Nanobody variants against a putative nucleotidyltransferase

The target is a putative nucleotidyltransferase: MQEKNRIYRARKALDNIVNRLEQDYDPEQIILFGSYAYGNPTEESDLDLLIVKDTAEPVLARWTRVRKLVSDLRKGIAFSPVIITPSELKNRLEKRDPFFEEIIRRGKKLYVRQGIKPA

The starting nanobody, numbered sequentially along its chain: QVQLQESGGGLVQPGGSLRLSCAASGFTVIDYEMYWVRQAPEKGLEWVSTIESGGGTTYYKDSVKGRFTVSRDNAKNTLYLQMNSLKPEDAAQYYCARLPDYSGPYRVKIYRGQGTQVTVSS

In silico complex, binder last:
Amino acid sequence: MQEKNRIYRARKALDNIVNRLEQDYDPEQIILFGSYAYGNPTEESDLDLLIVKDTAEPVLARWTRVRKLVSDLRKGIAFSPVIITPSELKNRLEKRDPFFEEIIRRGKKLYVRQGIKPA
Amino acid sequence: QVQLQESGGGLVQPGGSLRLSCAASGFTVIDYEMYWVRQAPEKGLEWVSTIESGGGTTYYKDSVKGRFTVSRDNAKNTLYLQMNSLKPEDAAQYYCARLPDYSGPYRVKIYRGQGTQVTVSS
């Protein structure tokens, strides 16, 4: 009962986060991965999002910006974004990085900007 | 093991200057993208500055650009943040930070020290 309520709250927070990011960050793609996408989430599980955004910001700058943009929407759910540029993602997939390969293979696409070709 | 130790914080008047230091051990600073971040009470972490591995290209949050300078001394394995023209909004606990090796999961779990407090009094 409590786990079902937590999963419902996490999915609600996720929807709100995706909408906020679409409006205020304008990413190319948002992909859900990890236990909420293909596992059995627990109360310690993070909302894991891969966010593809063409940006010149260094990685930690992207991370703090995104977390600030959605901080009011988390409602106590742990949020673990990974923000990568299209060229960075392409490079990782060319090198067969197992982390990104699993996300592309098993992840759930929650948002794709219209007219953007996947890297 | 990766360890970072920040120092050089203190109390300054508006318009004053401070130089923060970050002594690193367990890794070589030049090999990593290094960050300065800060946290004011009851606020999230805020990015301040970055210096790239190797070539030393630097980036700054817009509000500190022209006032803050990040640098490193590779012989001392130490990162610096020169903060000039300090403002009350710069008051925070300052941390230097490094991200985990990219070959693992690409997640932001930062290596940082205990931080050093910067206070700007009117």

Nothing here has been measured in an experiment: the structures and all effects on binding are a model's predictions.

1. The first mutant is p.Tyr35Ala, with the starting nanobody as the reference. In CDR1, Tyr35 rests against target Pro58 and Leu60 and hydrogen-bonds to the backbone of target Val59 and Leu60. The edit is predicted to be neutral and is not carried forward. Ala35 only grazes Leu60, but binder Trp47 and Leu99 now meet that leucine, with Leu99 leaving Val59, and binder Gly104 gains a backbone hydrogen bond with target Arg92. These adjustments may make up for the missing ring.

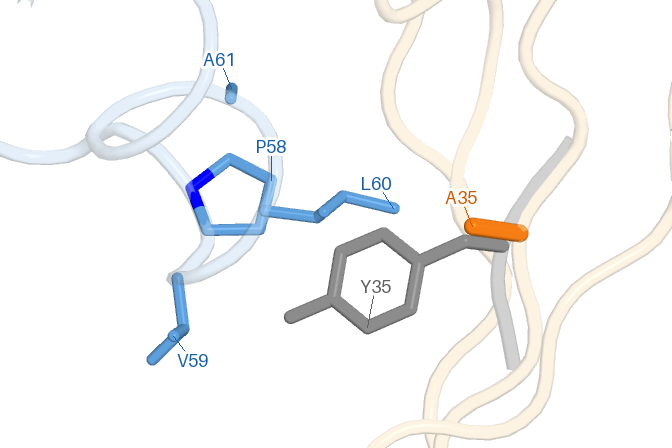
The p.Tyr35Ala site with target Pro58, Val59, Leu60 and Ala61, showing the old side chain in gray, the new one in orange and the target's residues in blue. These views use one predicted model apiece and draw its polar contacts as dashes; the text follows the consensus of the predictions, so the two can differ.

2. The edit p.Tyr59Phe removes the hydroxyl from a CDR2 tyrosine that lies against target Pro58. Predicted binding is about the same, so the reference stands. Phe59 keeps the proline contact, which suggests that the ring is enough for it. Elsewhere, binder Tyr106 reaches target Phe33 and binder Arg107 forms a salt bridge with target Asp46, with no evident net benefit.

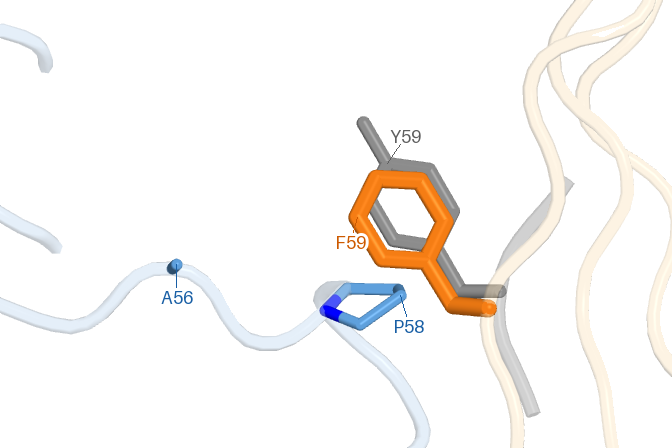
The p.Tyr59Phe site with target Ala56 and Pro58.

3. In CDR3, p.Val108Met puts a longer, flexible side chain in place of a valine that touches target Trp63. This mutant is expected to bind about as well as the reference, and valine stays. Met108 meets the same tryptophan, so its extra length appears to add no useful contact.

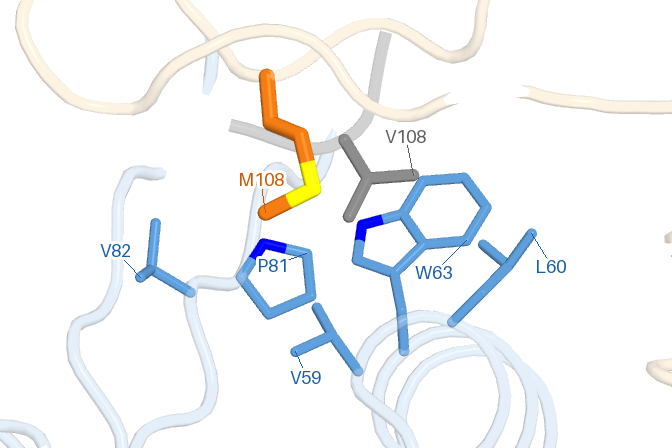
The p.Val108Met site, with target residues including Val59, Leu60 and Trp63.

4. The mutant p.Leu99Phe/p.Arg107His alters two CDR3 residues: Leu99 contacts target Val59, and Arg107 makes a salt bridge with target Asp48. The pair is predicted to diminish binding greatly and is dropped. The model cannot place this nanobody on the target with confidence. A phenyl ring might crowd the space near Val59, and a shorter, mostly uncharged histidine is a poor stand-in for arginine, but the two effects cannot be separated.

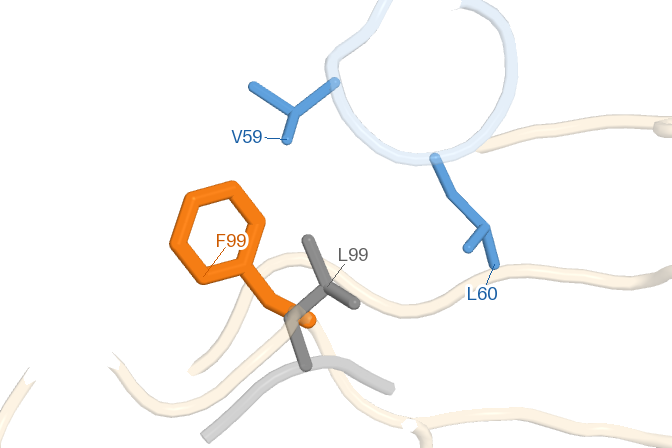
The p.Leu99Phe site with target Val59 and Leu60.

5. With p.Tyr35Leu, a branched aliphatic side chain replaces the tyrosine that covers target Pro58 and Leu60 and bonds to the neighbouring backbone. The result is a far poorer predicted binder, and the reference is unchanged. No reliable binding orientation emerges. Since alanine is tolerated here, lost hydrogen bonds cannot be the whole explanation. Leucine may fit badly against the target's polar backbone, where alanine leaves room for water or for neighbours to adjust.

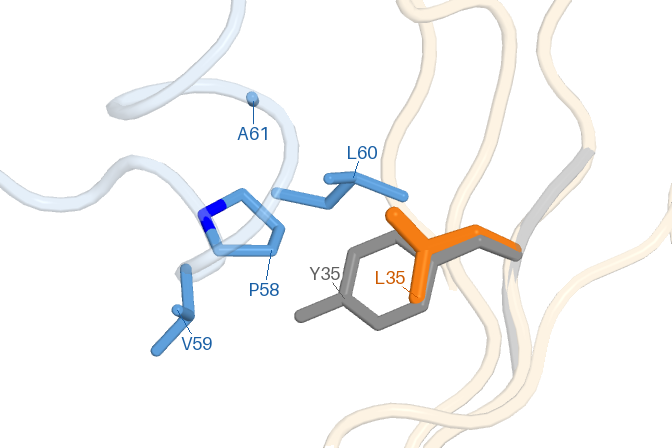
The p.Tyr35Leu mutant laid onto the earlier design's pose, with target Pro58, Val59, Leu60 and Ala61.

6. The edit p.Tyr106Asp introduces a short acidic side chain in CDR3, where the tyrosine sits against target Val82 and Phe100. Predicted binding is weaker, and the edit is discarded. Asp106 finds no lasting partner and the nanobody shifts on the target: binder Arg107 comes against target Phe99, while binder Val108 loses target Trp63. A carboxylate is costly to strip of water and probably cannot replace a ring on this nonpolar patch.

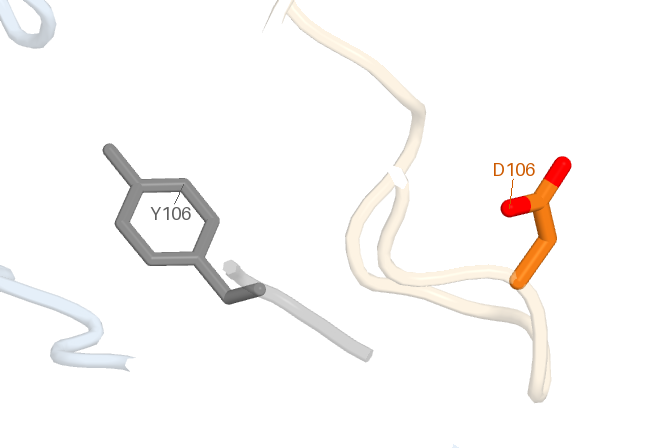
The p.Tyr106Asp site, with the old binder laid onto the new pose and no target residue close enough to draw.

7. In p.Tyr35Phe, the binder keeps the ring that meets target Pro58 and Leu60 and gives up the hydroxyl that bonds to the backbone of target Val59 and Leu60. The edit is predicted to be deleterious and is not kept. The modelled complex is too uncertain for its contacts to be read. Taken with alanine and leucine, this suggests that a bulky residue here needs to satisfy the backbone groups it covers, whereas a small one can leave them open.

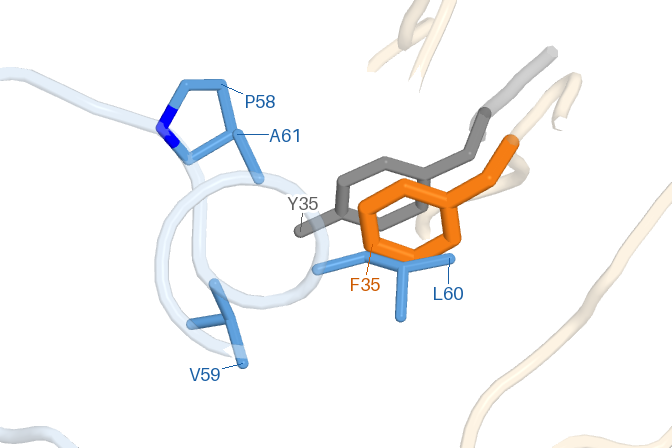
The p.Tyr35Phe site with target Pro58, Val59, Leu60 and Ala61.

8. The mutant p.Tyr102Gly/p.Ser103His changes adjacent CDR3 residues, neither of which has a consistent contact with the target. It is expected to be a stronger binder and becomes the reference. Gly102 and His103 only brush target Arg92, but binder Tyr106 gains target Ile84 and Glu88, and binder Arg107 gains target Phe33. The loop may be settling into a shape that seats Tyr106 more fully. Neither edit can take the credit alone.

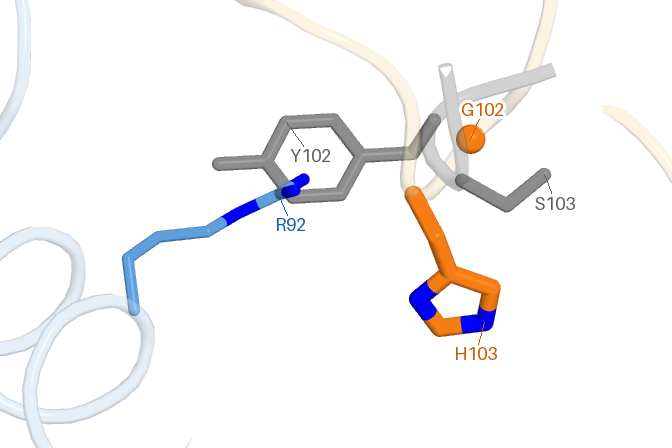
The p.Tyr102Gly/p.Ser103His sites with target Arg92, the old binder laid onto the new pose.

9. In CDR1, p.Glu33Pro replaces a glutamate that makes only glancing contact with target Pro58. Predicted binding is much weaker, so glutamate stays. Pro33 has no stable contact with the target, and nearby binder Tyr35 loses its hydrogen bond to the backbone of target Leu60. Proline restricts backbone angles and lacks an amide hydrogen, so it may distort the segment that presents Tyr35.

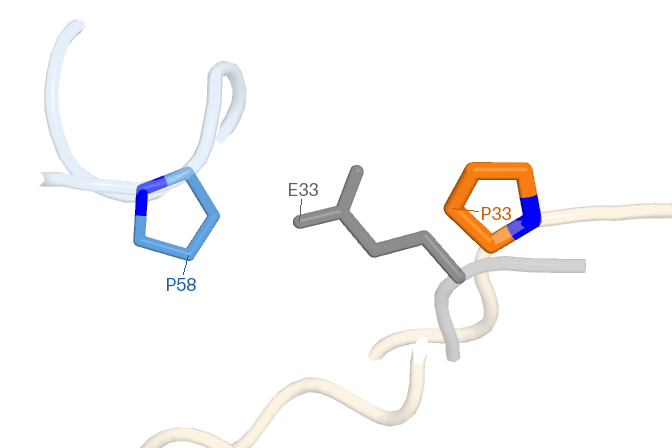
The p.Glu33Pro site with target Pro58.

10. The edit p.Pro105Gly exchanges a rigid CDR3 residue for a very flexible one. Pro105 touches target Phe99 in the starting design but has no regular partner in the current reference. The edit is predicted to boost binding and is carried forward in the new reference. Gly105 just skims target Val59, while binder His103 gains target Phe100. Binder Arg107 loses both target Phe33 and its salt bridge to target Asp48, so that bridge appears dispensable. A freer backbone plausibly lets His103 approach the target's aromatic patch.

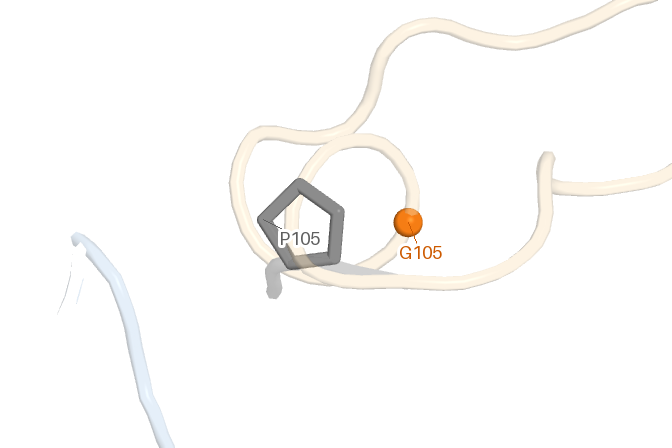
The p.Pro105Gly site, with the old binder laid onto the new pose and no target residue near enough to show.

11. The mutant p.Tyr35Phe/p.Ile110Tyr edits two binder residues that contact target Leu60; Tyr35 also touches target Pro58 and bonds to the adjacent backbone. The combination is predicted to be strongly deleterious and is set aside. Phe35 retains the packing without the hydrogen bonds, and Tyr110, in CDR3, makes no persistent contact. Target Leu60 loses binder Val37 and meets binder Trp47 and Leu99 instead. The missing hydroxyl probably contributes, as in mutant 7, and tyrosine may be too large for the isoleucine's place, though that edit is not tested alone.

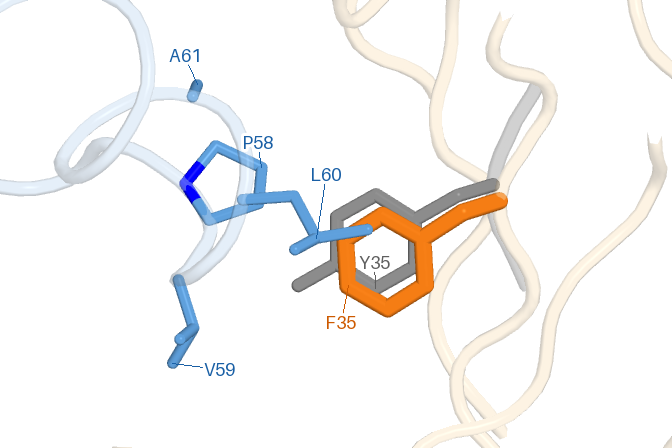
The p.Tyr35Phe edit of the double mutant, with target Pro58, Val59, Leu60 and Ala61.

12. The edit p.Tyr106Leu replaces a ring that now touches target Val59, Ile84, Glu88 and Phe100 and hydrogen-bonds to Glu88. This mutant is a poorer predicted binder, and the reference holds. Leu106 keeps only Phe100 of those partners and moves against target Arg92 and Phe99. Binder His103 loses target Phe100, although binder Arg107 regains its salt bridge to target Asp48. Hydrophobicity alone seems insufficient, as leucine lacks the reach, flat face and hydroxyl of tyrosine.

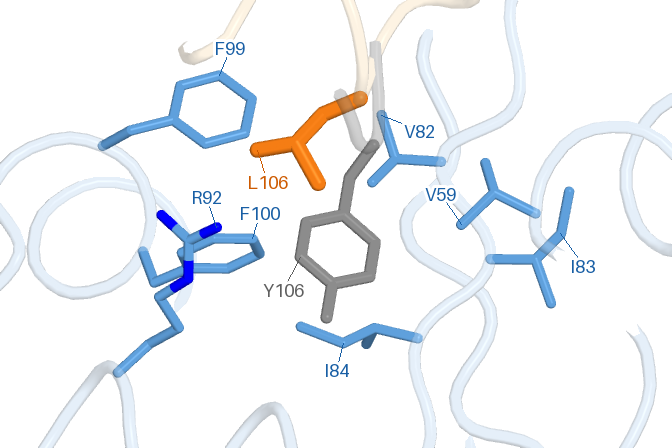
The p.Tyr106Leu site, with target residues including Val59, Ile84, Arg92, Phe99 and Phe100.

13. With p.Val108Leu, the binder gains one carbon at a position that contacts target Leu60 and Trp63 in the reference. The mutant is expected to be a weaker binder and is not retained. Leu108 holds only Trp63. Target Leu60 also loses binder Val37 and its hydrogen bond with binder Tyr35, while gaining binder Trp47 and Leu99; Trp47 adds a backbone hydrogen bond with target Thr64. Methionine is predicted to be neutral in mutant 3, albeit with an earlier loop, so leucine's branching may matter more than its size in disturbing the packing around Leu60.

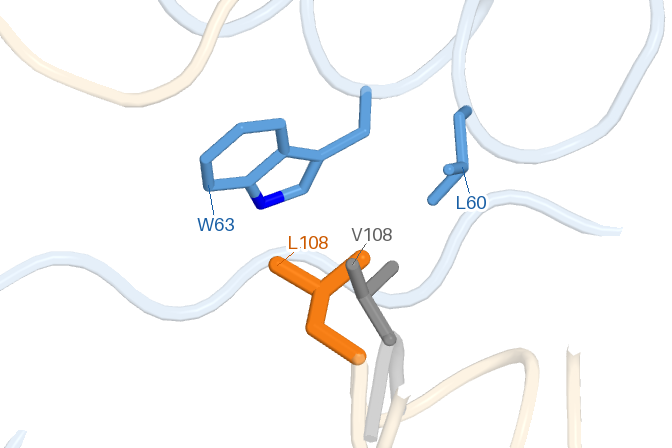
The p.Val108Leu site with target Leu60 and Trp63.

14. The edit p.Tyr35Met places a flexible, nonpolar chain where tyrosine meets target Pro58 and Leu60 and bonds to the target backbone. It is predicted to diminish binding sharply, and tyrosine stays. The model settles on no trustworthy arrangement of the two proteins. Like leucine and phenylalanine, methionine may cover backbone groups without offering them a good hydrogen-bond partner, a cost that little alanine could escape.

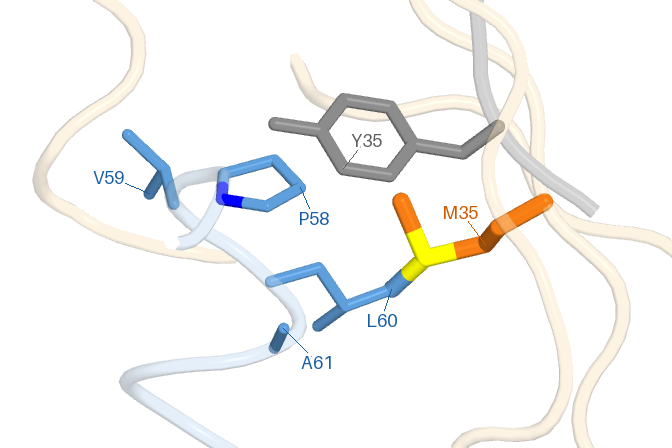
The p.Tyr35Met site with target Pro58, Val59, Leu60 and Ala61.

15. Two binder tyrosines change in p.Tyr59Ala/p.Tyr106Arg. Tyr59 lies on target Pro58, while Tyr106 spans target Val59, Ile84, Glu88 and Phe100, with a hydrogen bond to Glu88. Predicted binding is far weaker, and neither edit is kept. The nanobody's position is too doubtful to assign new contacts. Alanine is probably too short to cover the proline, and arginine brings charge to a largely nonpolar patch, even with Glu88 nearby. How much each edit costs is unknown.

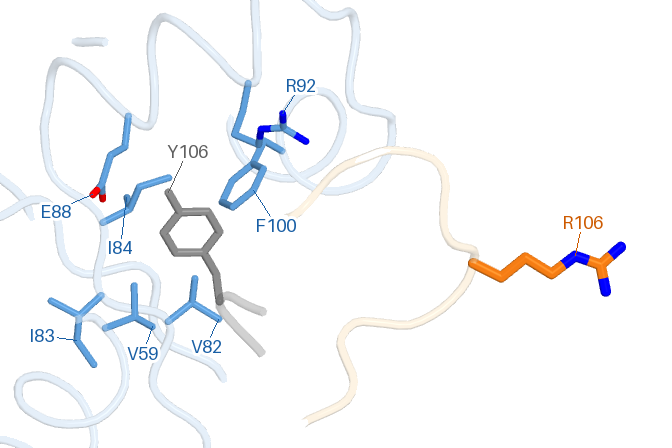
The p.Tyr106Arg edit, with the mutant laid onto the earlier design's pose, near target residues including Val59, Ile84, Glu88 and Phe100.

16. In p.Tyr106His, a smaller, more polar ring replaces the tyrosine that bonds to target Glu88 and contacts target Val59, Ile84 and Phe100. The mutant is expected to be a much weaker binder, so the reference remains. His106 touches only target Phe99. Binder His103 loses its hydrogen bond to target Asp97 and its packing against target Phe99 and Phe100, while binder Ile110 gains target Trp63. Along with the aspartate and leucine results, this suggests that tyrosine both fills its own site and helps position the surrounding loop.

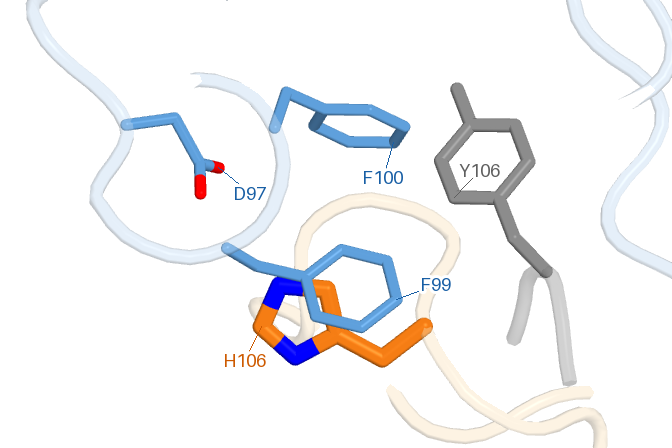
The p.Tyr106His site with target Asp97, Phe99 and Phe100, the old binder laid onto the new pose.

17. The edit p.Pro100Ser replaces a CDR3 proline that has no sustained contact with the target. It is predicted to be beneficial, and the mutant becomes the reference. Ser100 has no regular target partner either. However, binder Leu99 gains target Leu60 and binder Ile110 gains target Trp63, while binder His103 loses target Phe100. The effect is presumably indirect: releasing the proline's constraint may let the ends of CDR3 lie closer to the target helix.

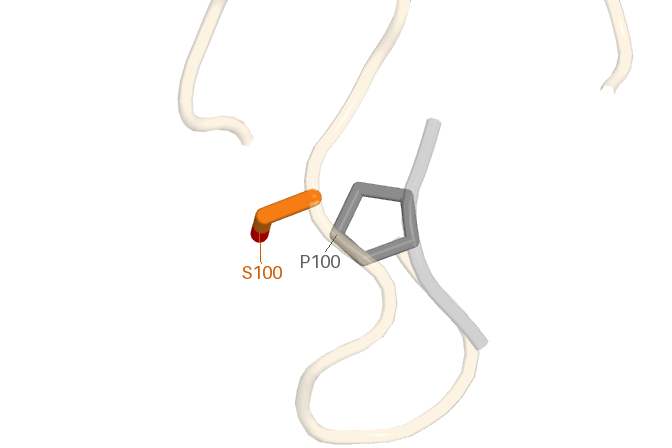
The p.Pro100Ser site, with no target residue close enough to draw.

The best design overall is mutant 17, which carries p.Pro100Ser/p.Tyr102Gly/p.Ser103His/p.Pro105Gly. It is a far better predicted binder than the starting nanobody, and its interface is modelled with confidence.

Its sequence is: QVQLQESGGGLVQPGGSLRLSCAASGFTVIDYEMYWVRQAPEKGLEWVSTIESGGGTTYYKDSVKGRFTVSRDNAKNTLYLQMNSLKPEDAAQYYCARLSDGHGGYRVKIYRGQGTQVTVSS

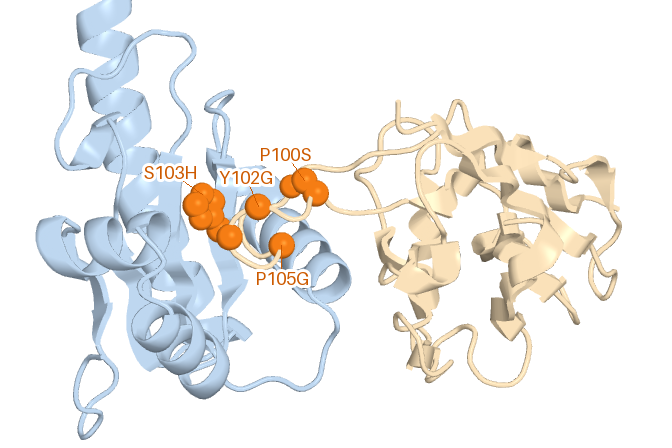
The whole final complex, with the target in pale blue, the binder in pale orange and the side chains that differ from the start as orange spheres.

The predictions favor a binder that covers two neighbouring patches on this target. The first is target Pro58 and the helix that follows it. Binder Tyr35, Trp47, Thr50 and Tyr59 surround the proline, while the aliphatic binder residues Val37, Leu99, Val108 and Ile110 between them cover target Val59, Leu60 and Trp63. At binder position 35, tyrosine supplies both packing and hydrogen bonds to the target backbone. Alanine is tolerated there in the starting design, as are phenylalanine at position 59 and methionine at 108.

The second patch includes target Ile84, Glu88, Arg92, Asp97, Phe99 and Phe100. Here the predictions favor tyrosine at binder position 106 over every replacement tried. In the best design, binder His103 hydrogen-bonds to target Asp97 and joins binder Arg107 against target Phe99. The preferred CDR3 also has small residues at 100, 102 and 105, which probably help by letting the loop fit, although the change at 102 is tested only together with that at 103.

The binder edits predicted to weaken binding, and so best avoided, are leucine, methionine or phenylalanine at 35, proline at 33, aspartate, leucine or histidine at 106, and leucine at 108. The pairs p.Leu99Phe/p.Arg107His, p.Tyr35Phe/p.Ile110Tyr and p.Tyr59Ala/p.Tyr106Arg are also strongly disfavored in the predictions.